# Variants of a minibinder against azurin

The target is azurin: MRKNAMYAVFAASIFLASCGGSNENSEAQSSTADTASSATLPEVSAETTSSPVSNTVELTADDTMKYNTTEIRVKAGEQVTLTLKNIGKMPKASMGHNFLLLGGGTDIEAFAMKAMVAKDTDYIPADLKSSIMANTKLLGPGESDTITFTVPAGTYEYICSFPGHYAAMRGNLIAE

The starting minibinder is: NKREKTIKEMAEQLEEYLEEIISMIENLKKISGEERERLMKPFMIQVNIFIKSLKKFIKYLKQ

Predicted structure:
């Protein structure tokens, strides 16, 4: 009973945030509180303060709809080599995975909604390519793809654009 | 025209979710009980996303 009330309040918050969809009246942009990085507190308990900086990145995605990490740290201005491997067994049609590095300030939900109908381009919407800093191919089970890119200093979000996956498959790439 | 374009886009998104859910069901039917249990969580995530999208679509149609 108490849990249900808590869920209702949480759902209402999400509902209000989605009210500012990109259709016409996207005014309250600042309601998304991005000041408190959730990565600040928990990194401490098992690992030191943060993930190590490396411009050689090994990323995996699996059948549970997860990347192996939600934080990537790279040196800004230097080439990054990122390899994504789909270590799952499910067919590409139901559990395909890619990696899309998105430009700062990208509306992730709006992007994902456009991406999910871009099947013919591996869920990379042509009209939103300017929001994509780098991306892998869409991978089926056991497949890998390696990409190279350079980004300025900043924090960028990465996602899987396969329909619905962005809800669980997202993380930050921090370039410093 | 804007309304018709929006309806078309929402319908296409729902169709993609539905195709994925059907494909996941077909794969879950082929998997052992232990492996199937591991995959129920991502399956339910997709089902919940579909349901939310469908509710938004129905609400939009009623406007």
């Amino acid at each position: 009973m108490r849990k249900n009330a808590m869920y209702a309040v949480f759902a209402a918050s999400i509902f209000l945030a989605s009210c500012g969809g990109s259709n016409e009246n996207s005014e309250a942009q600042s309601s998304t509180a991005d000041t408190a990085s959730s990565a600040t507190l928990p990194e401490v308990s098992a690992e030191t303060t943060s993930s190590p900086v490396s411009n050689t990145v090994e990323l995996t995605a699996d059948d549970t709809m997860k990347y192996n990490t939600t934080e990537i740290r790279v040196k800004a201005g230097e080439q990054v080599t990122l390899t994504l491997k789909n270590i799952g067994k499910m067919p590409k049609a139901s559990m395909g995975h890619n990696f899309l590095l998105l430009g700062g300030g990208t509306d992730i939900e709006a992007f994902a909604m456009k991406a999910m109908v871009a099947k013919d381009t591996d869920y990379i919407p042509a009209d939103l390519k300017s929001s994509i800093m780098a991306n892998t191919k869409l991978l089926g089970p056991g497949e890998s793809d390696t990409i190279t890119f350079t980004v300025p200093a900043g924090t960028y979000e990465y996602i899987c654009s396969f329909p619905g996956h962005y809800a669980a498959m997202r993380g930050n790439l921090i370039a410093e | 025209n804007k309304r018709e374009k929006t309806i078309k886009e929402m319908a296409e998104q729902l169709e993609e979710y539905l195709e994925e859910i059907i494909s996941m069901i077909e794969n879950l039917k082929k998997i052992s009980g232990e492996e199937r249990e591991r995959l129920m969580k991502p399956f339910m995530i997709q089902v919940n996303i579909f349901i939310k999208s469908l509710k938004k679509f129905i609400k939009y149609l009623k406007q």

Nothing here has been measured in the laboratory; the structures and all effects on binding are a model's predictions.

## The helix faces opposite azurin's Met116 and Phe162

The first mutant is E20K/L39R. Binder Glu20, on helix 1, rests against azurin's Phe162, while Leu39, on helix 2, touches target Asp63 and Met90. The mutant scores far below the starting design, which remains the incumbent. No reliable bound structure emerges. Long cationic side chains may suit these partly hydrophobic spots poorly, but the two effects cannot be separated.

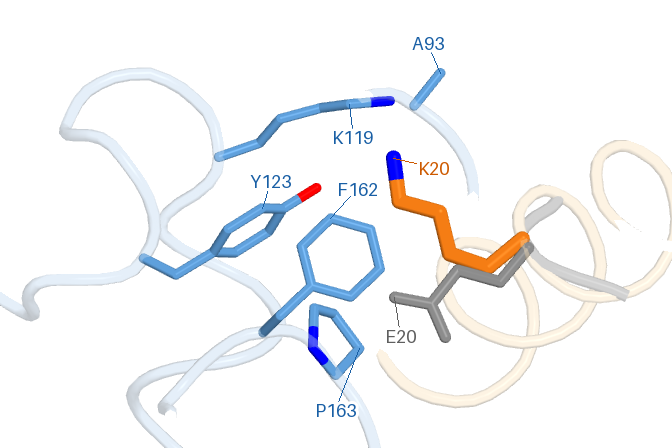
E20K overlaid on the earlier pose near target Phe162 and Pro163, with the old side chain gray, the new one orange and target residues blue. Throughout, dashed lines are the polar contacts of just the one model drawn; the text goes by what most predictions agree on, which may be fewer bonds.

Y17H/P42R changes binder Tyr17, which leans on azurin's Met116 from helix 1, and Pro42, which meets target Thr64 and Met65 from helix 2. Predicted affinity is lower. The binding mode is uncertain, though either mutation could disturb the fit against a methionine.

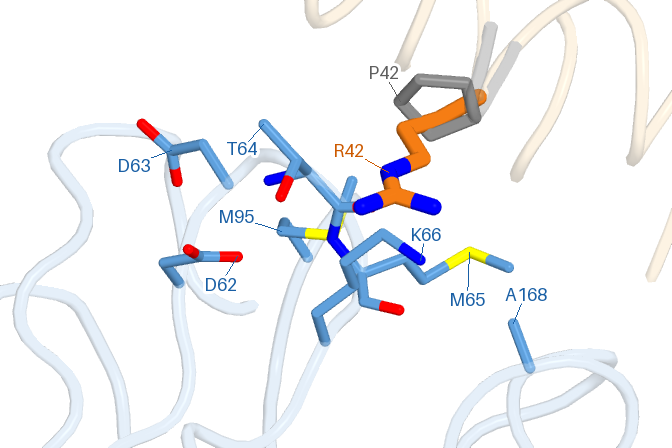
P42R superimposed on the earlier pose, near target Thr64, Met65 and Lys66.

E20V/P42M puts hydrophobic side chains in place of the glutamate beside target Phe162 and the proline beside target Thr64 and Met65. This pair underperforms in silico. Val20 reaches azurin's Phe162 and Pro163, but Met42 keeps only target Met65, which binder Ile45 loses as the pose shifts. Looser packing along helix 2 may be the cost.

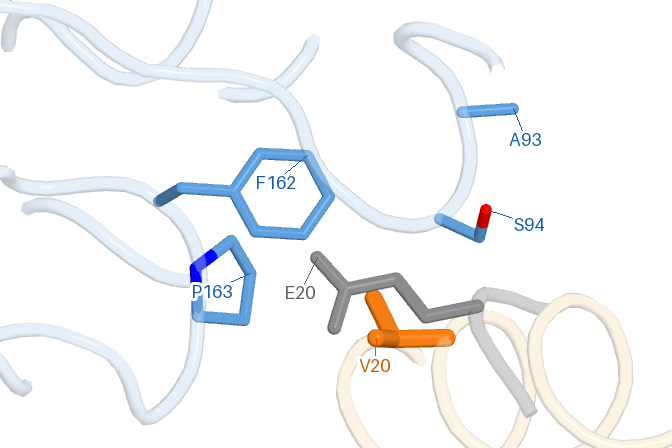
E20V with target Ala93, Ser94, Phe162 and Pro163.

In Y17E/K56M, the tyrosine against target Met116 becomes an acid, and Lys56, a helix 2 residue that only grazes target Glu109, becomes methionine. The mutant is expected to be a much weaker binder. It cannot be placed with confidence; trading an aromatic ring for a charge beside a methionine is one plausible cause.

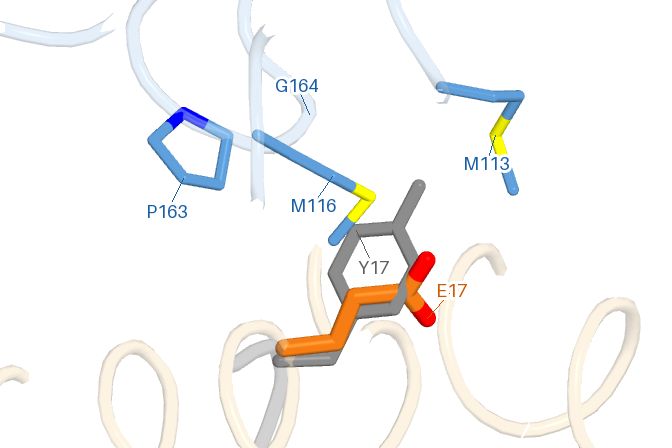
Y17E overlaid on the earlier pose, among target Met113, Met116 and Pro163.

Y17R alone gives the same neighbor of target Met116 a positive charge. It scores far below the incumbent, with no dependable pose. Since histidine and glutamate also appear in poorer mutants, the site probably prefers a large, uncharged ring.

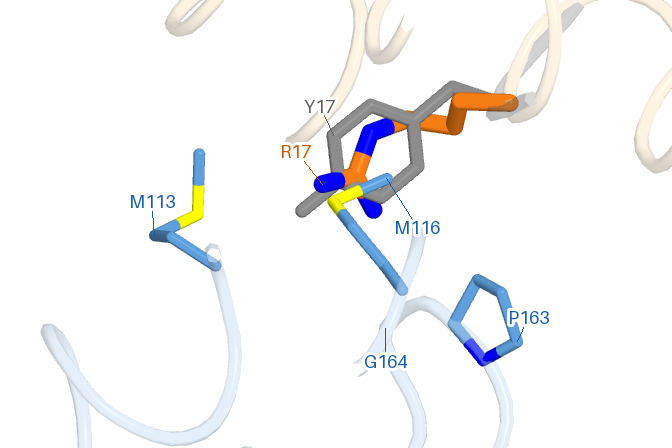
Y17R on the earlier pose, with target Met113, Met116 and Pro163.

E20F sets an aromatic ring where binder Glu20 meets azurin's Phe162. The mutation is predicted to impair binding. Phe20 touches the whole target stretch from Phe162 to His165, but the binder shifts: Gln13 leaves target Met116, Ser23 leaves target Ser94, and Glu19 loses its salt bridge to target Lys119. A bulky residue can apparently gain contacts locally while costing more elsewhere.

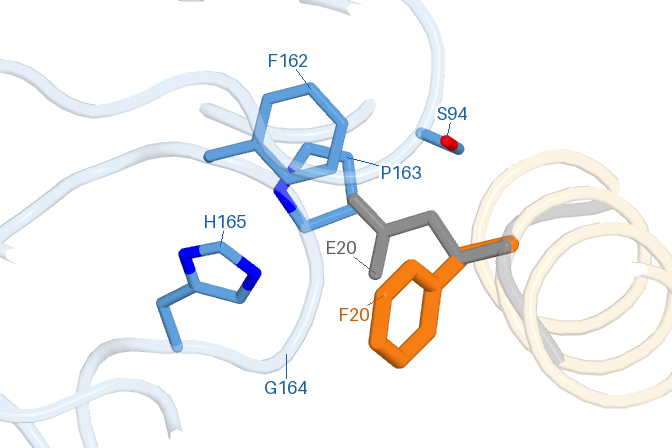
E20F beside target Phe162 through His165, with the old binder laid onto the new pose.

Q13L/I45V alters both helices. Binder Gln13 lies against azurin's Met113 and Met116 and hydrogen bonds to the Met113 backbone, while Ile45 touches target Met65. Predicted affinity is much lower, and the complex is unresolved. Leucine cannot form that hydrogen bond and valine has less reach than isoleucine, so either could contribute.

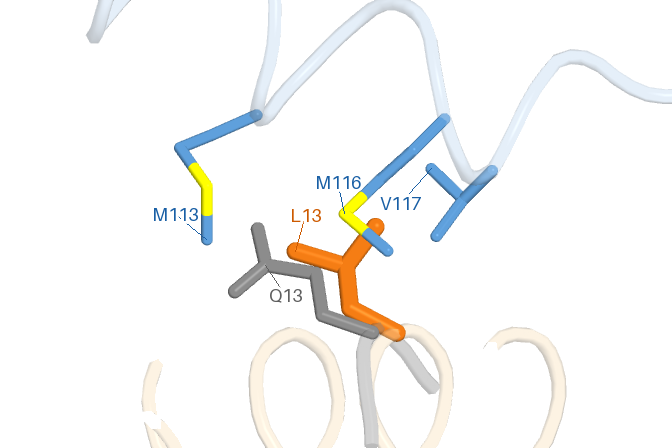
Q13L superimposed on the earlier pose, facing target Met113, Met116 and Val117.

## The rim near azurin's Glu109 and Ser94

K56Y replaces only the binder lysine that brushes target Glu109. The mutant underperforms by a wide margin in silico and yields no trustworthy pose. So slight a contact does not explain the loss, although longer-range charge attraction might matter.

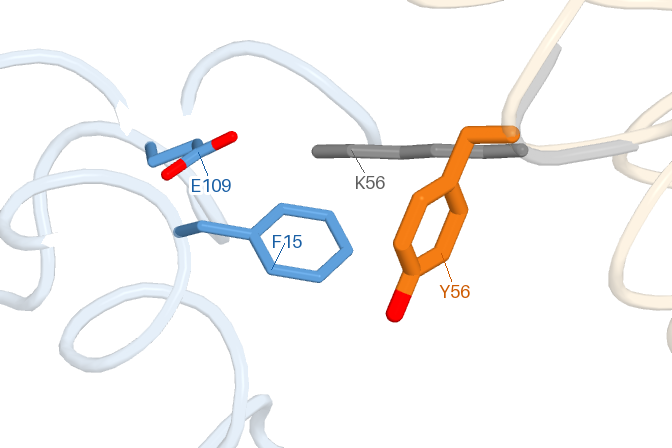
K56Y on the earlier pose, with target Phe15 and Glu109.

S23I enlarges Ser23, a helix 1 residue sitting against azurin's Ser94. It scores below the incumbent. Ile23 keeps that partner and adds target Ala93, so lost contacts are not the explanation. A small hydroxyl-bearing residue may simply be a better neighbor for the target's serine.

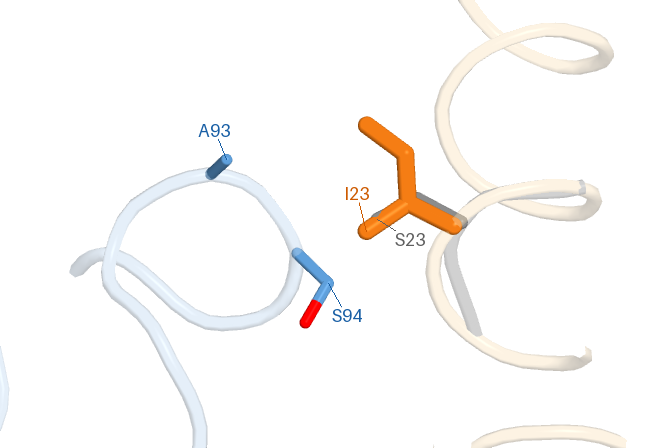
S23I beside target Ala93 and Ser94, with the old binder fitted onto the new pose.

E20F/S23T combines phenylalanine at the position facing target Phe162 with threonine at the one facing target Ser94. Predicted affinity is about unchanged, and the incumbent stays. In a shifted pose, Phe20 touches azurin's Pro163, Gly164 and His165, while Thr23 holds on to target Ser94. Because E20F alone scores lower, threonine seems to compensate, perhaps by preserving that contact.

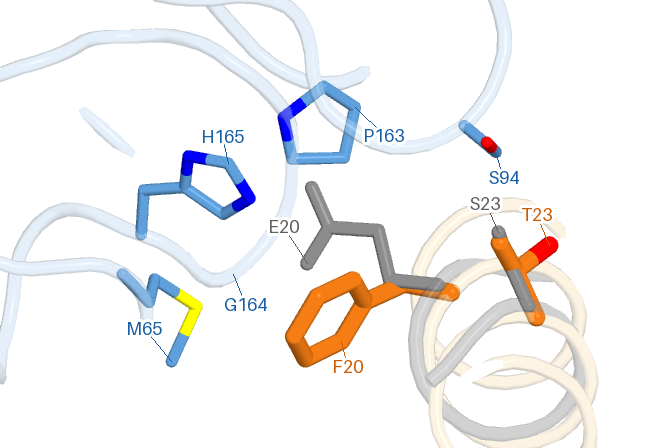
E20F/S23T with target Ser94 and Pro163 through His165, the old binder laid onto the new pose.

E9I/E20D removes the salt bridge from Glu9, on helix 1, to target Lys114, and shortens the acid beside target Phe162. Together they are predicted to impair binding severely. No pose is reliable; the missing ion pair or aspartate's shorter reach could each be responsible.

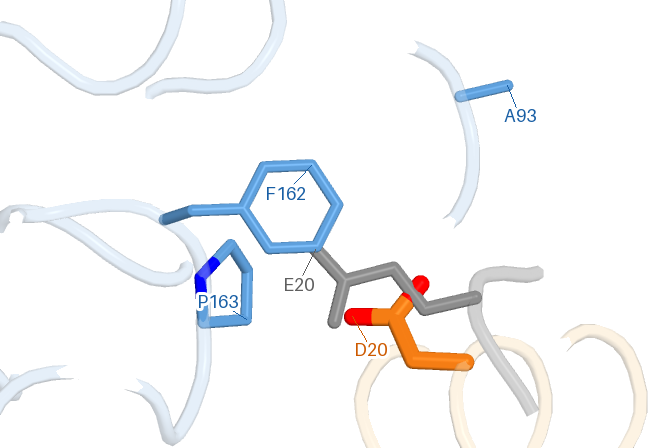
E20D near target Ala93, Phe162 and Pro163.

E12D/K56L changes two peripheral binder residues: Glu12 on helix 1 skims target Val117, and Lys56 just reaches target Glu109. The mutant scores far below the incumbent, and its placement is uncertain. These faint contacts offer little explanation, though every mutant lacking Lys56 has fared badly.

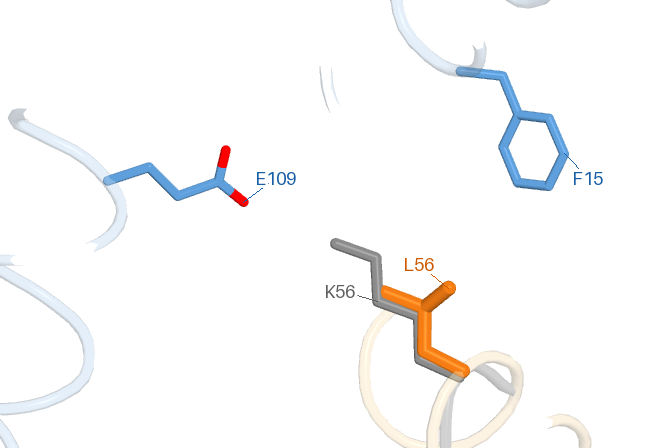
K56L overlaid on the earlier pose, near target Phe15 and Glu109.

M24T shortens Met24, a helix 1 residue in marginal contact with azurin's Ser94 and Met95. A much weaker binder is expected. There is no credible complex to inspect, but threonine is more polar and less favorable in a helix, and might unsettle the binder itself.

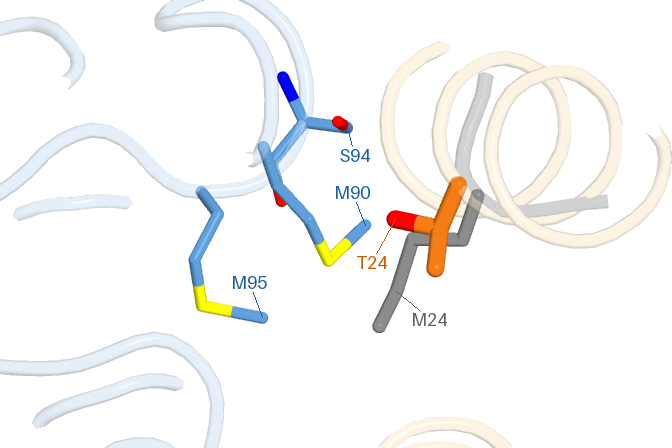
M24T on the earlier pose, with target Met90, Ser94 and Met95.

## Helix 1 along azurin's Met90 and Pro163

E16S/N27Y makes one helix 1 residue smaller and another larger. Glu16 lies against target Met116 and Val117, while Asn27 touches target Pro91 and hydrogen bonds to target Ser94. The mutant far outperforms the starting design in silico and becomes the incumbent, so both mutations carry forward.

Ser16 hydrogen bonds to the backbone of azurin's Met116 and touches its Pro163, and Tyr27 covers target Met90 and Pro91. Binder Ser23 also gains contact with target Ala93 and a backbone hydrogen bond to target Ser94. The small Ser16 may let the helix settle closer while the ring covers hydrophobic surface, but neither mutation can be credited alone.

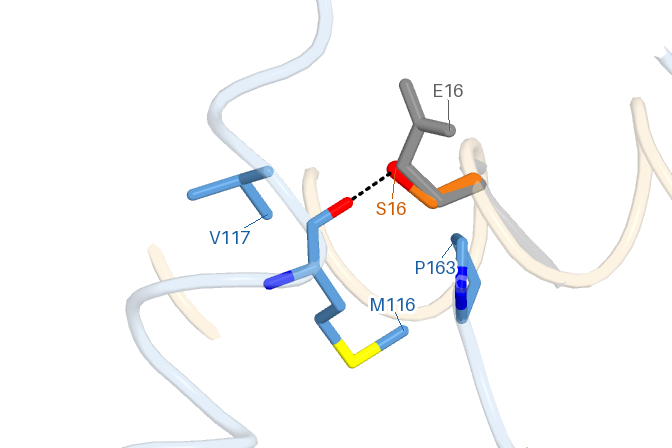
E16S with target Met116, Val117 and Pro163, the old binder laid onto the new pose.

M24L/I49A changes binder Met24, now nestled against target Met90 and Ser94, and Ile49, which meets target Gly164 from helix 2. Predicted affinity is lower than the new incumbent's. Leu24 keeps both partners, but Ala49 makes no lasting contact, and the pose shifts so that binder Ser23 loses its recent gains. Truncating Ile49 is a plausible cause, though it is not tested alone.

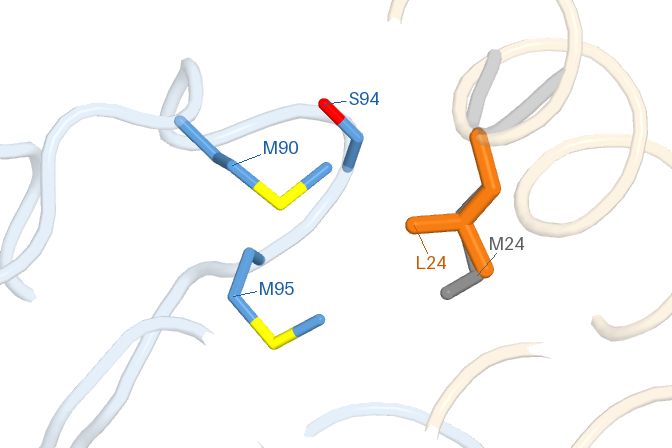
M24L near target Met90, Ser94 and Met95, with the old binder fitted onto the new pose.

E20V now comes by itself. In the incumbent, binder Glu20 touches azurin's Phe162 and hydrogen bonds to its His165. The mutation is predicted to improve binding, and this mutant takes over as incumbent. With a shift in pose, Val20 gives up the hydrogen bond and lies against target Phe162 and Pro163.

A compact hydrophobic side chain probably suits these two rings better than a charged or bulky one. The earlier loss with E20V/P42M may therefore reflect Met42 or the different background: a poor result for a pair does not rule out each of its members.

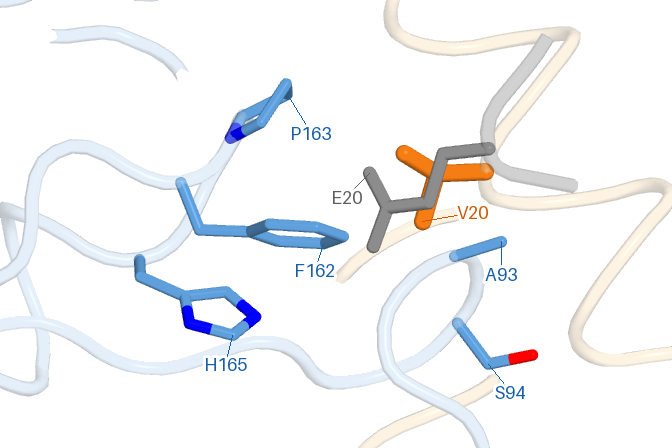
E20V among target Phe162, Pro163 and His165.

## The flanks at azurin's Met65 and Lys119

P42K puts lysine in place of the helix 2 proline that contacts target Thr64 and Met65. The mutant scores below the incumbent. Lys42 retains only target Thr64, the pose moves, and binder Ser16 parts from target Pro163. Arginine, methionine and lysine here all occur in poorer mutants, suggesting that this target loop fits a compact ring better than a long, flexible chain.

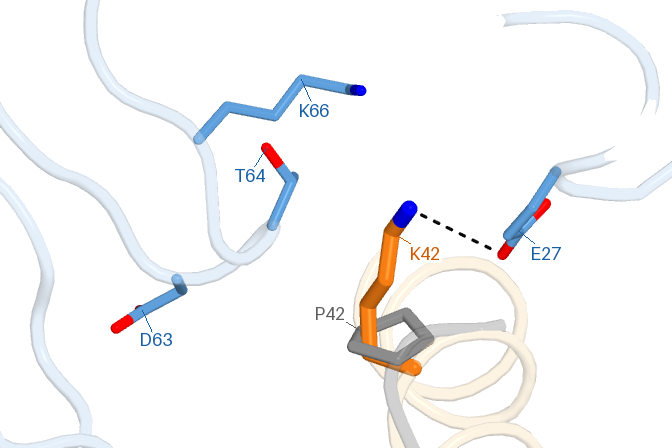
P42K near target Asp63, Thr64 and Lys66, with the old binder laid onto the new pose.

E19L replaces the helix 1 glutamate that forms a salt bridge with azurin's Lys119. It scores about level with the incumbent and is not kept. Leu19 finds no stable partner, while binder Gln13 regains a hydrogen bond to the backbone of target Met113. The salt bridge may be worth little, as is common for ion pairs exposed to water, or the regained bond may offset it.

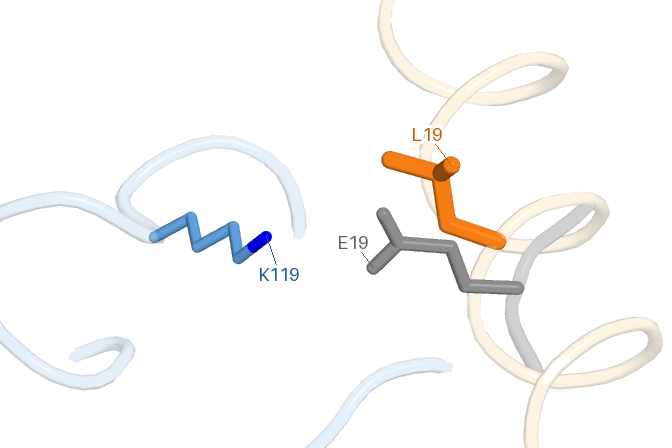
E19L with target Lys119.

E9K/I45M reverses the charge of binder Glu9, which no longer has a steady partner on azurin, and swaps Ile45, against target Met65, for methionine. Predicted affinity is essentially the same, and the incumbent stands. Lys9 likewise makes no persistent contact, and Met45 still meets target Met65, which probably explains the tolerance.

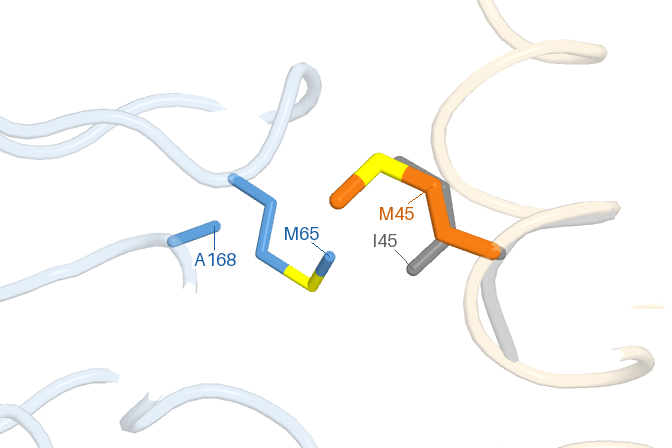
I45M beside target Met65 and Ala168.

## The interface as a whole

The best design is E16S/E20V/N27Y, with a confidently modelled interface and a predicted affinity far above that of the start: NKREKTIKEMAEQLESYLEVIISMIEYLKKISGEERERLMKPFMIQVNIFIKSLKKFIKYLKQ

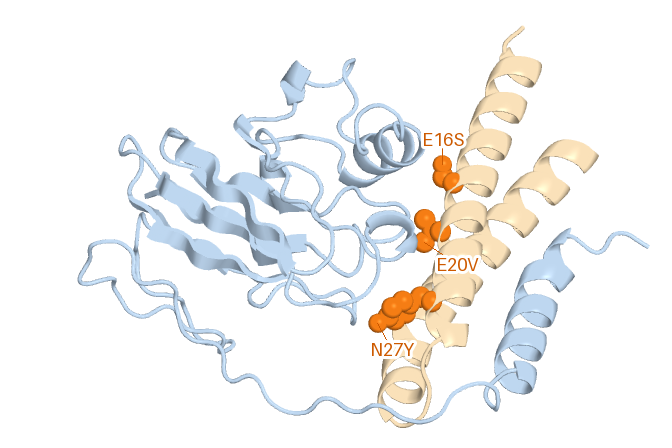
The whole final complex, with azurin pale blue, the binder pale orange and the side chains changed by E16S/E20V/N27Y as orange spheres.

The predictions favor a binder that covers azurin's methionines and its Phe162–Pro163 patch with closely fitted, mostly uncharged side chains. Helix 1 carries most of the interface. It does best with an aromatic Tyr17 against target Met116 and Pro163, and a compact hydrophobic Val20 against target Phe162 and Pro163. A small Ser16, bonded to the backbone of target Met116, is favored together with an aromatic Tyr27 over target Met90 and Pro91. Binder Ser23 offers hydrogen bonds to target Ser94, and Met24 adds hydrophobic contact with target Met90.

On helix 2, the favored design keeps Pro42 and a hydrophobic residue at position 45 against azurin's Met65. Leu39 meets target Met90, Gln46 bonds to the backbone of target Pro163, and Ile49 reaches target Gly164. Binder Lys56 also appears worth keeping, for reasons its contacts leave unclear, whereas positions 9 and 19 look tolerant in the best design.

The predictions disfavor charge at binder position 17, a bulky ring at 20 on its own, a large hydrophobic residue at 23, threonine at 24 and long side chains at 42. They also caution against adding contacts at one position when doing so pulls the rest of the helix away from its partners.